Client: What is the target, and where is its site?

Consultant: It is the urease accessory protein UreD from Rhodobacterales, possibly just one domain of it. The site is an exposed strand with neighboring strands and loops, approached here by a 79-residue minibinder.

Client: These are the starting sequences.

Target: MYLEKINRLDGPPRAKGILHLTSAGQSKIKNLFQQGATRALFPRRANGLECIMINTSGGLTGGDKFSNSIICEDHSNLTITTQGCERIYKSGDGTVAVVENRVTVKNSSRVHWLPQETIIFDQGRIKRQLKVELSSEAEALIVEPVIFGRLAMGETNISGHFEDKIEIHVDGKIAYLDKTRLTGEISKILKRPAVSNGSAATAILIFKSESAKSFLNFVREQLNAQSGVSLLNNSFLVARFVAPTGYKLRQMLVPVINKITDENLPKTWRL

Binder: MKKFGYVEVEITEEQLERLLKSADELEGVNPIFSVYEEDGKLYLAVPIDSEDEKLEDVMEDEPDMAQFLKNALGGAILR

Folding the sequences together gives this model.
């Protein structure tokens, strides 16, 4: 009885969060389901629909499970962002937090997937994946920033587990896939030139659009020497950013996002 | 100063399926790669430590990546 209550006070249950959002005609909400630690806010916007995802648990730890399913259809324009950076805390029992994101963009609809940075704490353990399904006439801007360590607090030597997969299909055929697993002494692995040459702030940006080629030179001008950008099939721009700090990372990312979105960086990135 | 780069290898859809399955199943390996489509063909891109490095150099210098690639793609493509 009393011992049973003491055991239940050892810590909170593992967090679980679910978001299902469909935008459709006139960029309105067609379907919305949210459960557990995930909440969605929809600030007023002159054009398109904006969704701010909130993790009410304040971060992820081992055993947490988050699942987000976004459908953008019927010529709608949807922006997805986050209230703040996502924090991946130390896993006390070695279990892994799991995040599964799926984004589907149909017809001539457009999505901007712009979460703020995911910050991996020392001994943090996360497996996440993003699967994006695009029709050929759809547009998508996808940005996934990750910071390895609480760099501003001097945490520059971390261990843990970071596993990430980004998979993009156009008309049911694979267009791009990115796979990264960093297990063990993550900061030591990052020192390799093949990985990030010691940079602990990173991002991938993907822009699929008929206009993608017109941004190539501007994006290239914003990059430091260790970052890169490529254009695939004249319509599929991929950029990889590496920087020594989150501040330096944003100095490259923000101008690029603003240029592509016509100065519509989500306000939560500014706060 | 070293530069980031990739070595690229054309692969089949069957090789991609094995690549993804192997990445999910092999423990103790840290796979880092991308796959992209261009002009109807699939390419595996493997990051390299210097711009003049080739796939054979990755296989010699990076045993974890070498094991992963051999298991996923078979020996003939990696000779």
């Amino acid at each position: 009885m009393y011992l049973e209550k003491i055991n239940r006070l050892d810590g909170p249950p593992r967090a679980k969060g679910i978001l299902h959002l469909t935008s459709a005609g006139q960029s309105k909400i067609k379907n919305l389901f949210q459960q557990g630690a995930t909440r969605a806010l929809f600030p007023r916007r002159a054009n398109g629909l904006e969704c701010i995802m909130i993790n009410t648990s304040g971060g992820l730890t081992g055993g947490d499970k988050f699942s987000n399913s976004i459908i953008c259809e019927d010529h709608s324009n949807l922006t997805i962002t986050t209230q703040g950076c996502e924090r991946i805390y130390k896993s006390g029992d070695g279990t892994v937090a799991v995040v599964e994101n799926r984004v589907t963009v149909k017809n001539s609809s457009r999505v901007h997937w712009l979460p703020q940075e995911t910050i991996i704490f020392d001994q943090g353990r996360i497996k996440r994946q993003l699967k994006v399904e695009l029709s050929s006439e759809a547009e998508a801007l996808i940005v996934e920033p990750v910071i390895f360590g609480r760099l501003a607090m001097g945490e520059t030597n971390i261990s843990g587990h970071f596993e990430d997969k980004i998979e993009i299909h156009v008309d049911g055929k694979i267009a791009y896939l990115d796979k990264t697993r960093l297990t063990g002494e993550i900061s030591k692995i990052l020192k390799r030139p093949a990985v990030s040459n010691g940079s602990a702030a990173t991002a991938i940006l993907i822009f699929k659009s008929e206009s993608a080629k017109s941004f190539l030179n501007f994006v290239r001008e914003q990059l430091n020497a260790q970052s890169g950008v490529s254009l695939l099939n004249n319509s599929f721009l991929v950029a990889r950013f590496v920087a020594p700090t989150g501040y330096k990372l944003r100095q490259m990312l923000v101008p690029v996002i603003n240029k592509i979105t016509d100065e519509n960086l989500p306000k939560t990135w500014r706060l | 100063m070293k530069k980031f780069g990739y070595v690229e290898v054309e692969i089949t859809e069957e090789q991609l399926e094995r690549l993804l399955k192997s990445a999910d199943e092999l423990e103790g390996v840290n796979p880092i790669f991308s796959v992209y489509e261009e002009d109807g063909k699939l390419y595996l891109a493997v990051p390299i430590d210097s711009e003049d490095e080739k796939l054979e150099d990755v296989m010699e210098d990076e045993p974890d990546m070498a094991q992963f690639l051999k298991n996923a793609l078979g020996g003939a493509i990696l000779r």

Consultant: Every structure and effect on binding here is computed, with nothing measured in an assay. Each round makes substitutions in the binder and is compared with the parent sequence, the best design so far.

Client: What does F4L+F33Y do?

Consultant: It is predicted to weaken binding. Binder position 4 has no steady contact before or after. In the binder's second strand, Y33 keeps the phenylalanine's backbone hydrogen bonding and packing with target K179 and also reaches L177, so its contacts don't explain the decline.

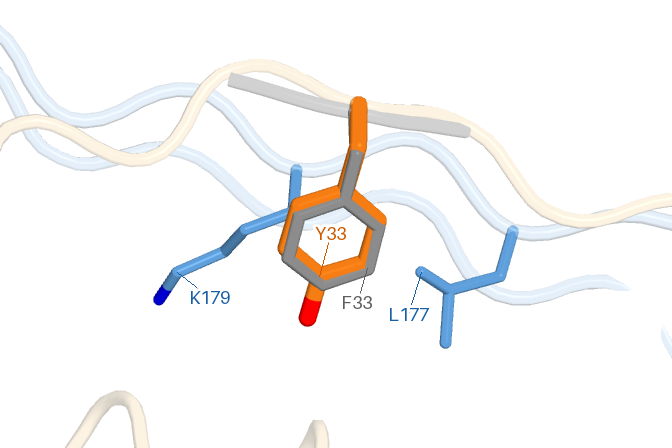
F33Y beside target L177 and K179, with the old side chain gray, the new one orange and target residues blue. The close-ups each come from a single predicted structure, whose polar contacts are dashed; the text counts only contacts that most of the models share.

Client: And F4T+V29Y?

Consultant: Predicted affinity is essentially unchanged. T4 stays clear of the target, and loop position 29 still hydrogen-bonds to target R181 through its backbone, which needs no particular side chain. This tolerance at position 4 hints that F33Y is the costlier part of the previous pair.

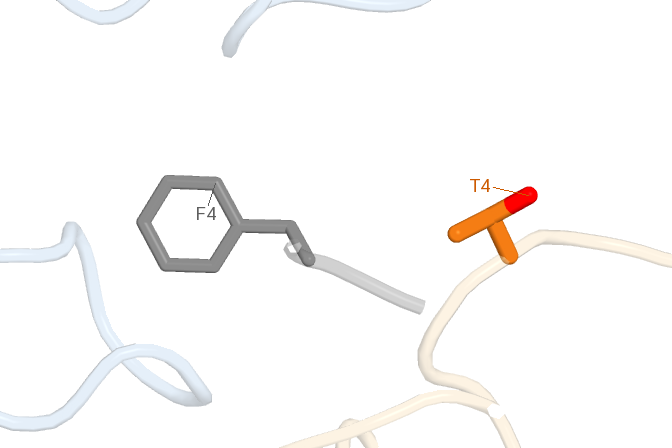
F4T, with the old binder overlaid on the new pose and no target residue close enough to draw.

Client: How about F4W+D49M?

Consultant: Predicted binding is weaker. W4 only grazes target A225 and Q226. In a binder loop, M49 rests against target P193 and A194 but gives up the aspartate's salt bridge to R192 and hydrogen bond to the A194 backbone. Losing those polar links is a plausible cause, though the substitutions aren't separated.

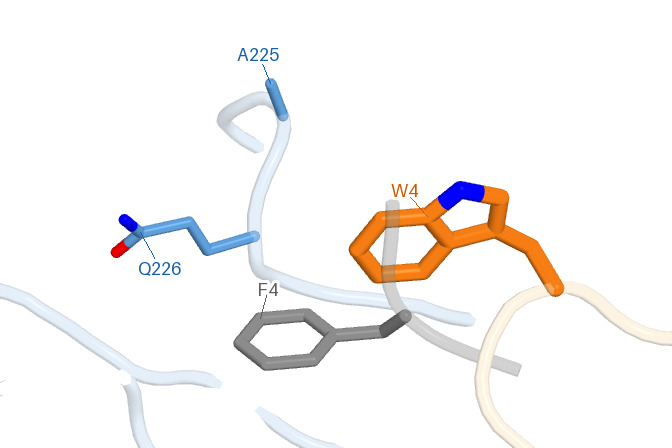
F4W near target A225 and Q226, with the old binder overlaid on the new pose.

Client: What happens with A23K?

Consultant: Predicted affinity decreases sharply. A23, in the binder's first helix, hydrogen-bonds through its backbone to target R181, whereas K23 hardly reaches that residue. A long, positive side chain probably fits poorly near the target's arginine and lysines, displacing the backbone.

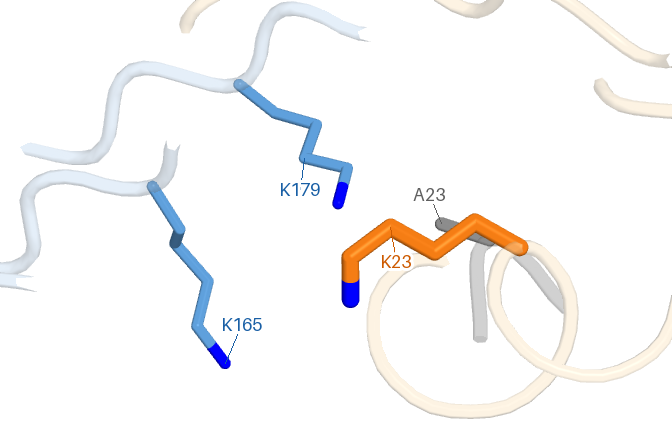
A23K with target K165 and K179.

Client: And its neighbor, with D24T?

Consultant: That is computed to be unfavorable. Threonine removes a like-charge pairing with target E163, but only brushes R181, and binder N30 stops packing against target L182. Its branched side chain may suit the helix poorly, outweighing any electrostatic relief.

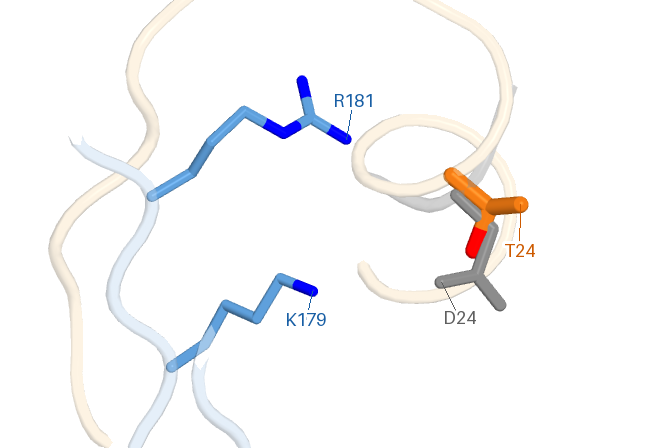
D24T with target K179 and R181.

Client: What about I32T+E62Y?

Consultant: The pair is predicted to weaken binding. Binder I32 nestles against target L182 and V195, while the smaller, polar threonine merely skims the strand. In a binder loop, Y62 still packs against target R192 but trades a salt bridge for a hydrogen bond. Either could matter, though the lost hydrophobic fit is a natural suspect.

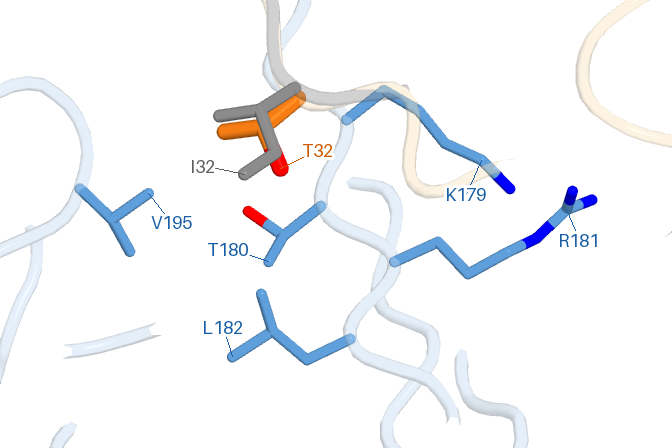
I32T with target K179, T180, R181, L182 and V195.

Client: How does F33L+E38I fare?

Consultant: Predicted affinity falls. L33 keeps the backbone pairing with target K179 but no longer packs against it. Further along the binder strand, I38 gains packing on target L232, which the glutamate scarcely touches. With tyrosine also appearing in an unfavorable pair, position 33 seems to prefer phenylalanine, although neither round isolates it.

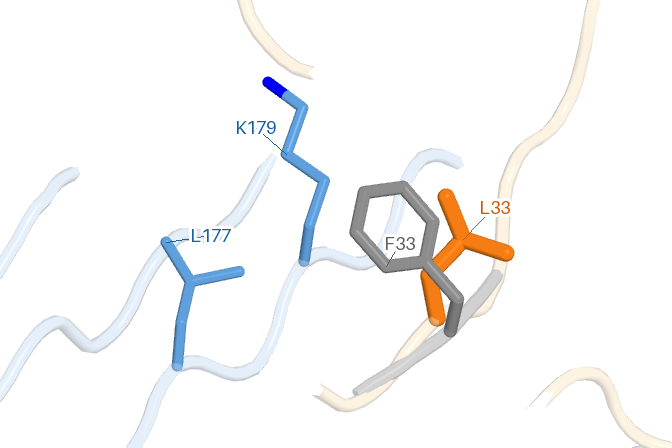
F33L with target L177 and K179.

Client: And N30H+D49P?

Consultant: Together they are computed to be unfavorable. Binder H30 retains the hydrogen bond to the target's T183 backbone, but its packing shifts from R181 and L182 to T183 and I189. Like methionine, P49 loses the aspartate's polar links to target R192 and A194, which again suggests that they matter.

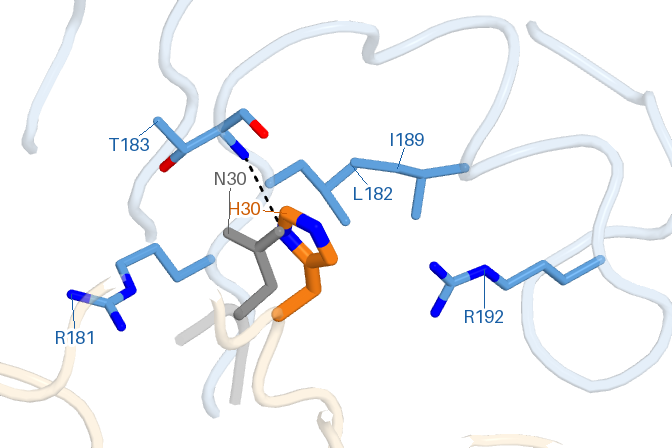
N30H with target R181, L182, T183, I189 and R192.

Client: What comes of L16A+I48V?

Consultant: Predicted binding stays about level. Shortening binder helix residue 16 loses its packing on target I174, while loop residue 48 only grazes P193 and A194 either way. New contacts, including a salt bridge from binder D24 to target K165, may compensate.

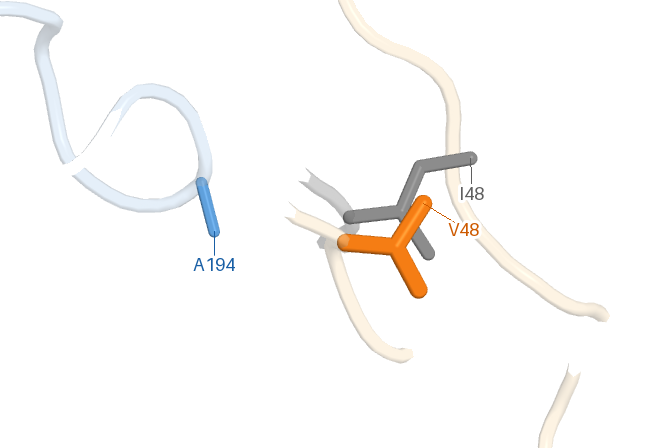
I48V near target A194.

Client: What does P31L do?

Consultant: It is predicted to strengthen binding, and becomes the parent sequence. Both residues, at the start of the binder's second strand, pair with the backbone of target R181 and pack against it, so these contacts don't explain the gain. Leucine has the backbone NH that proline lacks and is less constrained, which may let the strand settle better. Binder D24 also loses its close approach to target E163.

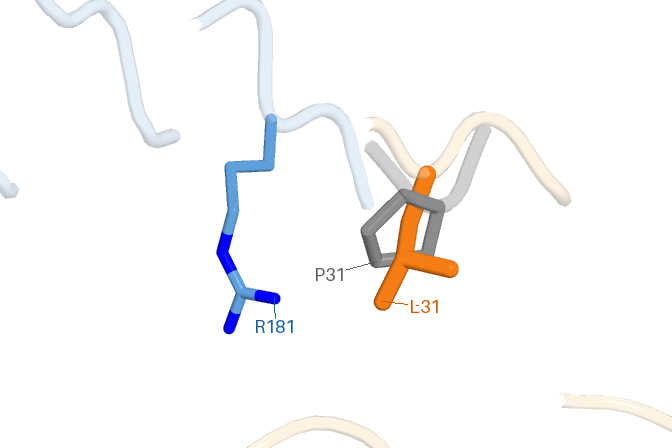
P31L beside target R181.

Client: And S34T+R79K on that parent?

Consultant: Predicted affinity hardly moves. Binder T34 keeps the serine's packing on target Y176 and adds a hydrogen bond to R240, but binder Y36 loses its own packing on Y176, perhaps an even trade. Terminal residue 79 has no steady contact in either form.

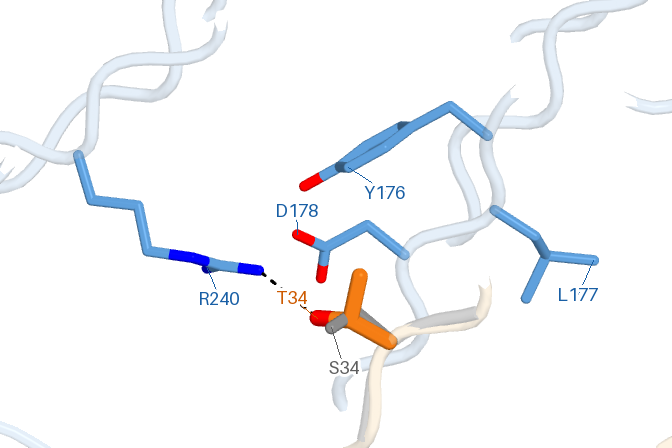
S34T with target Y176, L177, D178 and R240.

Client: What about E8D?

Consultant: It is computed to be roughly neutral. Neither acid, in the binder's first strand, makes a lasting target contact, so little change is unsurprising.

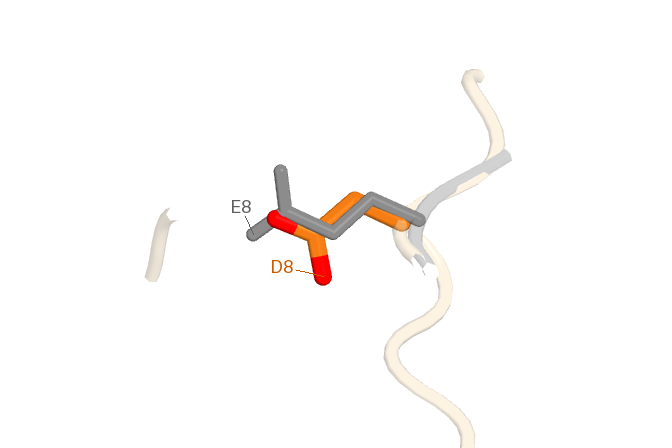
E8D, with no target residue near enough to draw.

Client: How does K2S+E62Q turn out?

Consultant: Predicted affinity increases, making this the parent sequence, with L31 retained. Binder K2 has no steady contact, and S2 just brushes target G228. Q62 keeps packing against target R192, with a hydrogen bond replacing the salt bridge. These contacts offer no clear reason for the gain, and neither substitution can be credited alone. Since Y62 makes the same kinds of contact, I32T now looks likelier to explain that earlier decline.

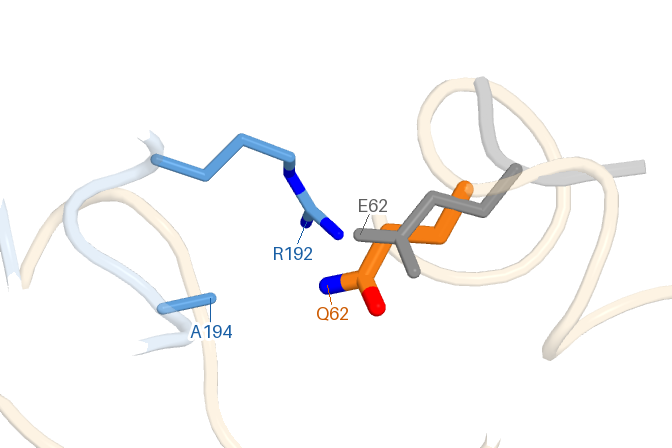
E62Q with target R192 and A194.

Client: And D24E+E27I?

Consultant: Predicted binding is much the same. Binder E24 forms a salt bridge with target K127 but also approaches the like-charged E163, and the effects may cancel. Loop residue 27 stays at the fringe of target R181 as either side chain.

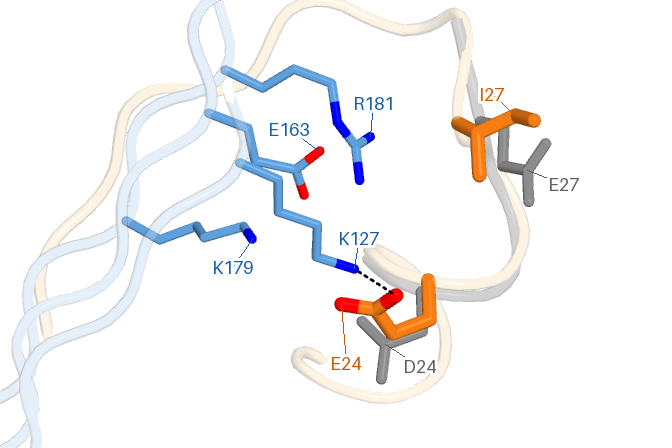
D24E+E27I with target K127, E163, K179 and R181.

Client: What does V29S do?

Consultant: It leaves predicted affinity about where it is. Binder S29 keeps the backbone hydrogen bond to target R181, as valine and tyrosine do, suggesting that the side chain matters little.

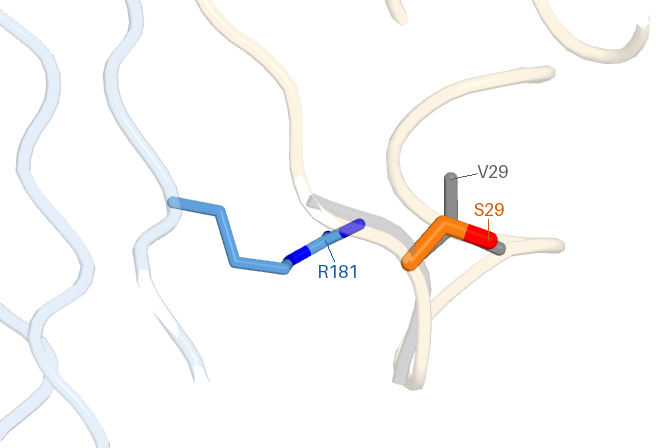
V29S beside target R181.

Client: Which design is best overall?

Consultant: The one carrying K2S+P31L+E62Q. Its predicted binding is far stronger than the starting design's, and its interface is modelled with confidence.

Its sequence is: MSKFGYVEVEITEEQLERLLKSADELEGVNLIFSVYEEDGKLYLAVPIDSEDEKLEDVMEDQPDMAQFLKNALGGAILR

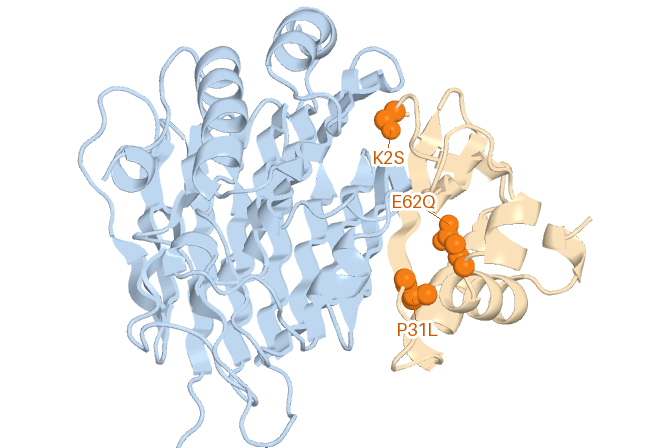
The final complex, with the target pale blue, the binder pale orange and side chains that differ from the start as orange spheres.

Client: So what does this target want from a binder?

Consultant: The predictions favor a strand that pairs backbone to backbone with target A175, L177, K179 and R181, through binder positions 37, 35, 33 and 31. Along it, they favor leucine over proline at 31 and, less certainly, a branched hydrophobic residue at 32 against target L182 and V195, and phenylalanine at 33 against K179. Binder A23 appears best kept small, with its backbone free to engage target R181. Near target R192, the predictions favor aspartate at binder 49 and accept a neutral hydrogen-bonding partner at 62, with glutamine favorable alongside S2. Binder positions 8 and 29 tolerate the changes tried. The substitutions to avoid are A23K above all, then D24T, and probably any that make position 32 polar or remove the acid at 49.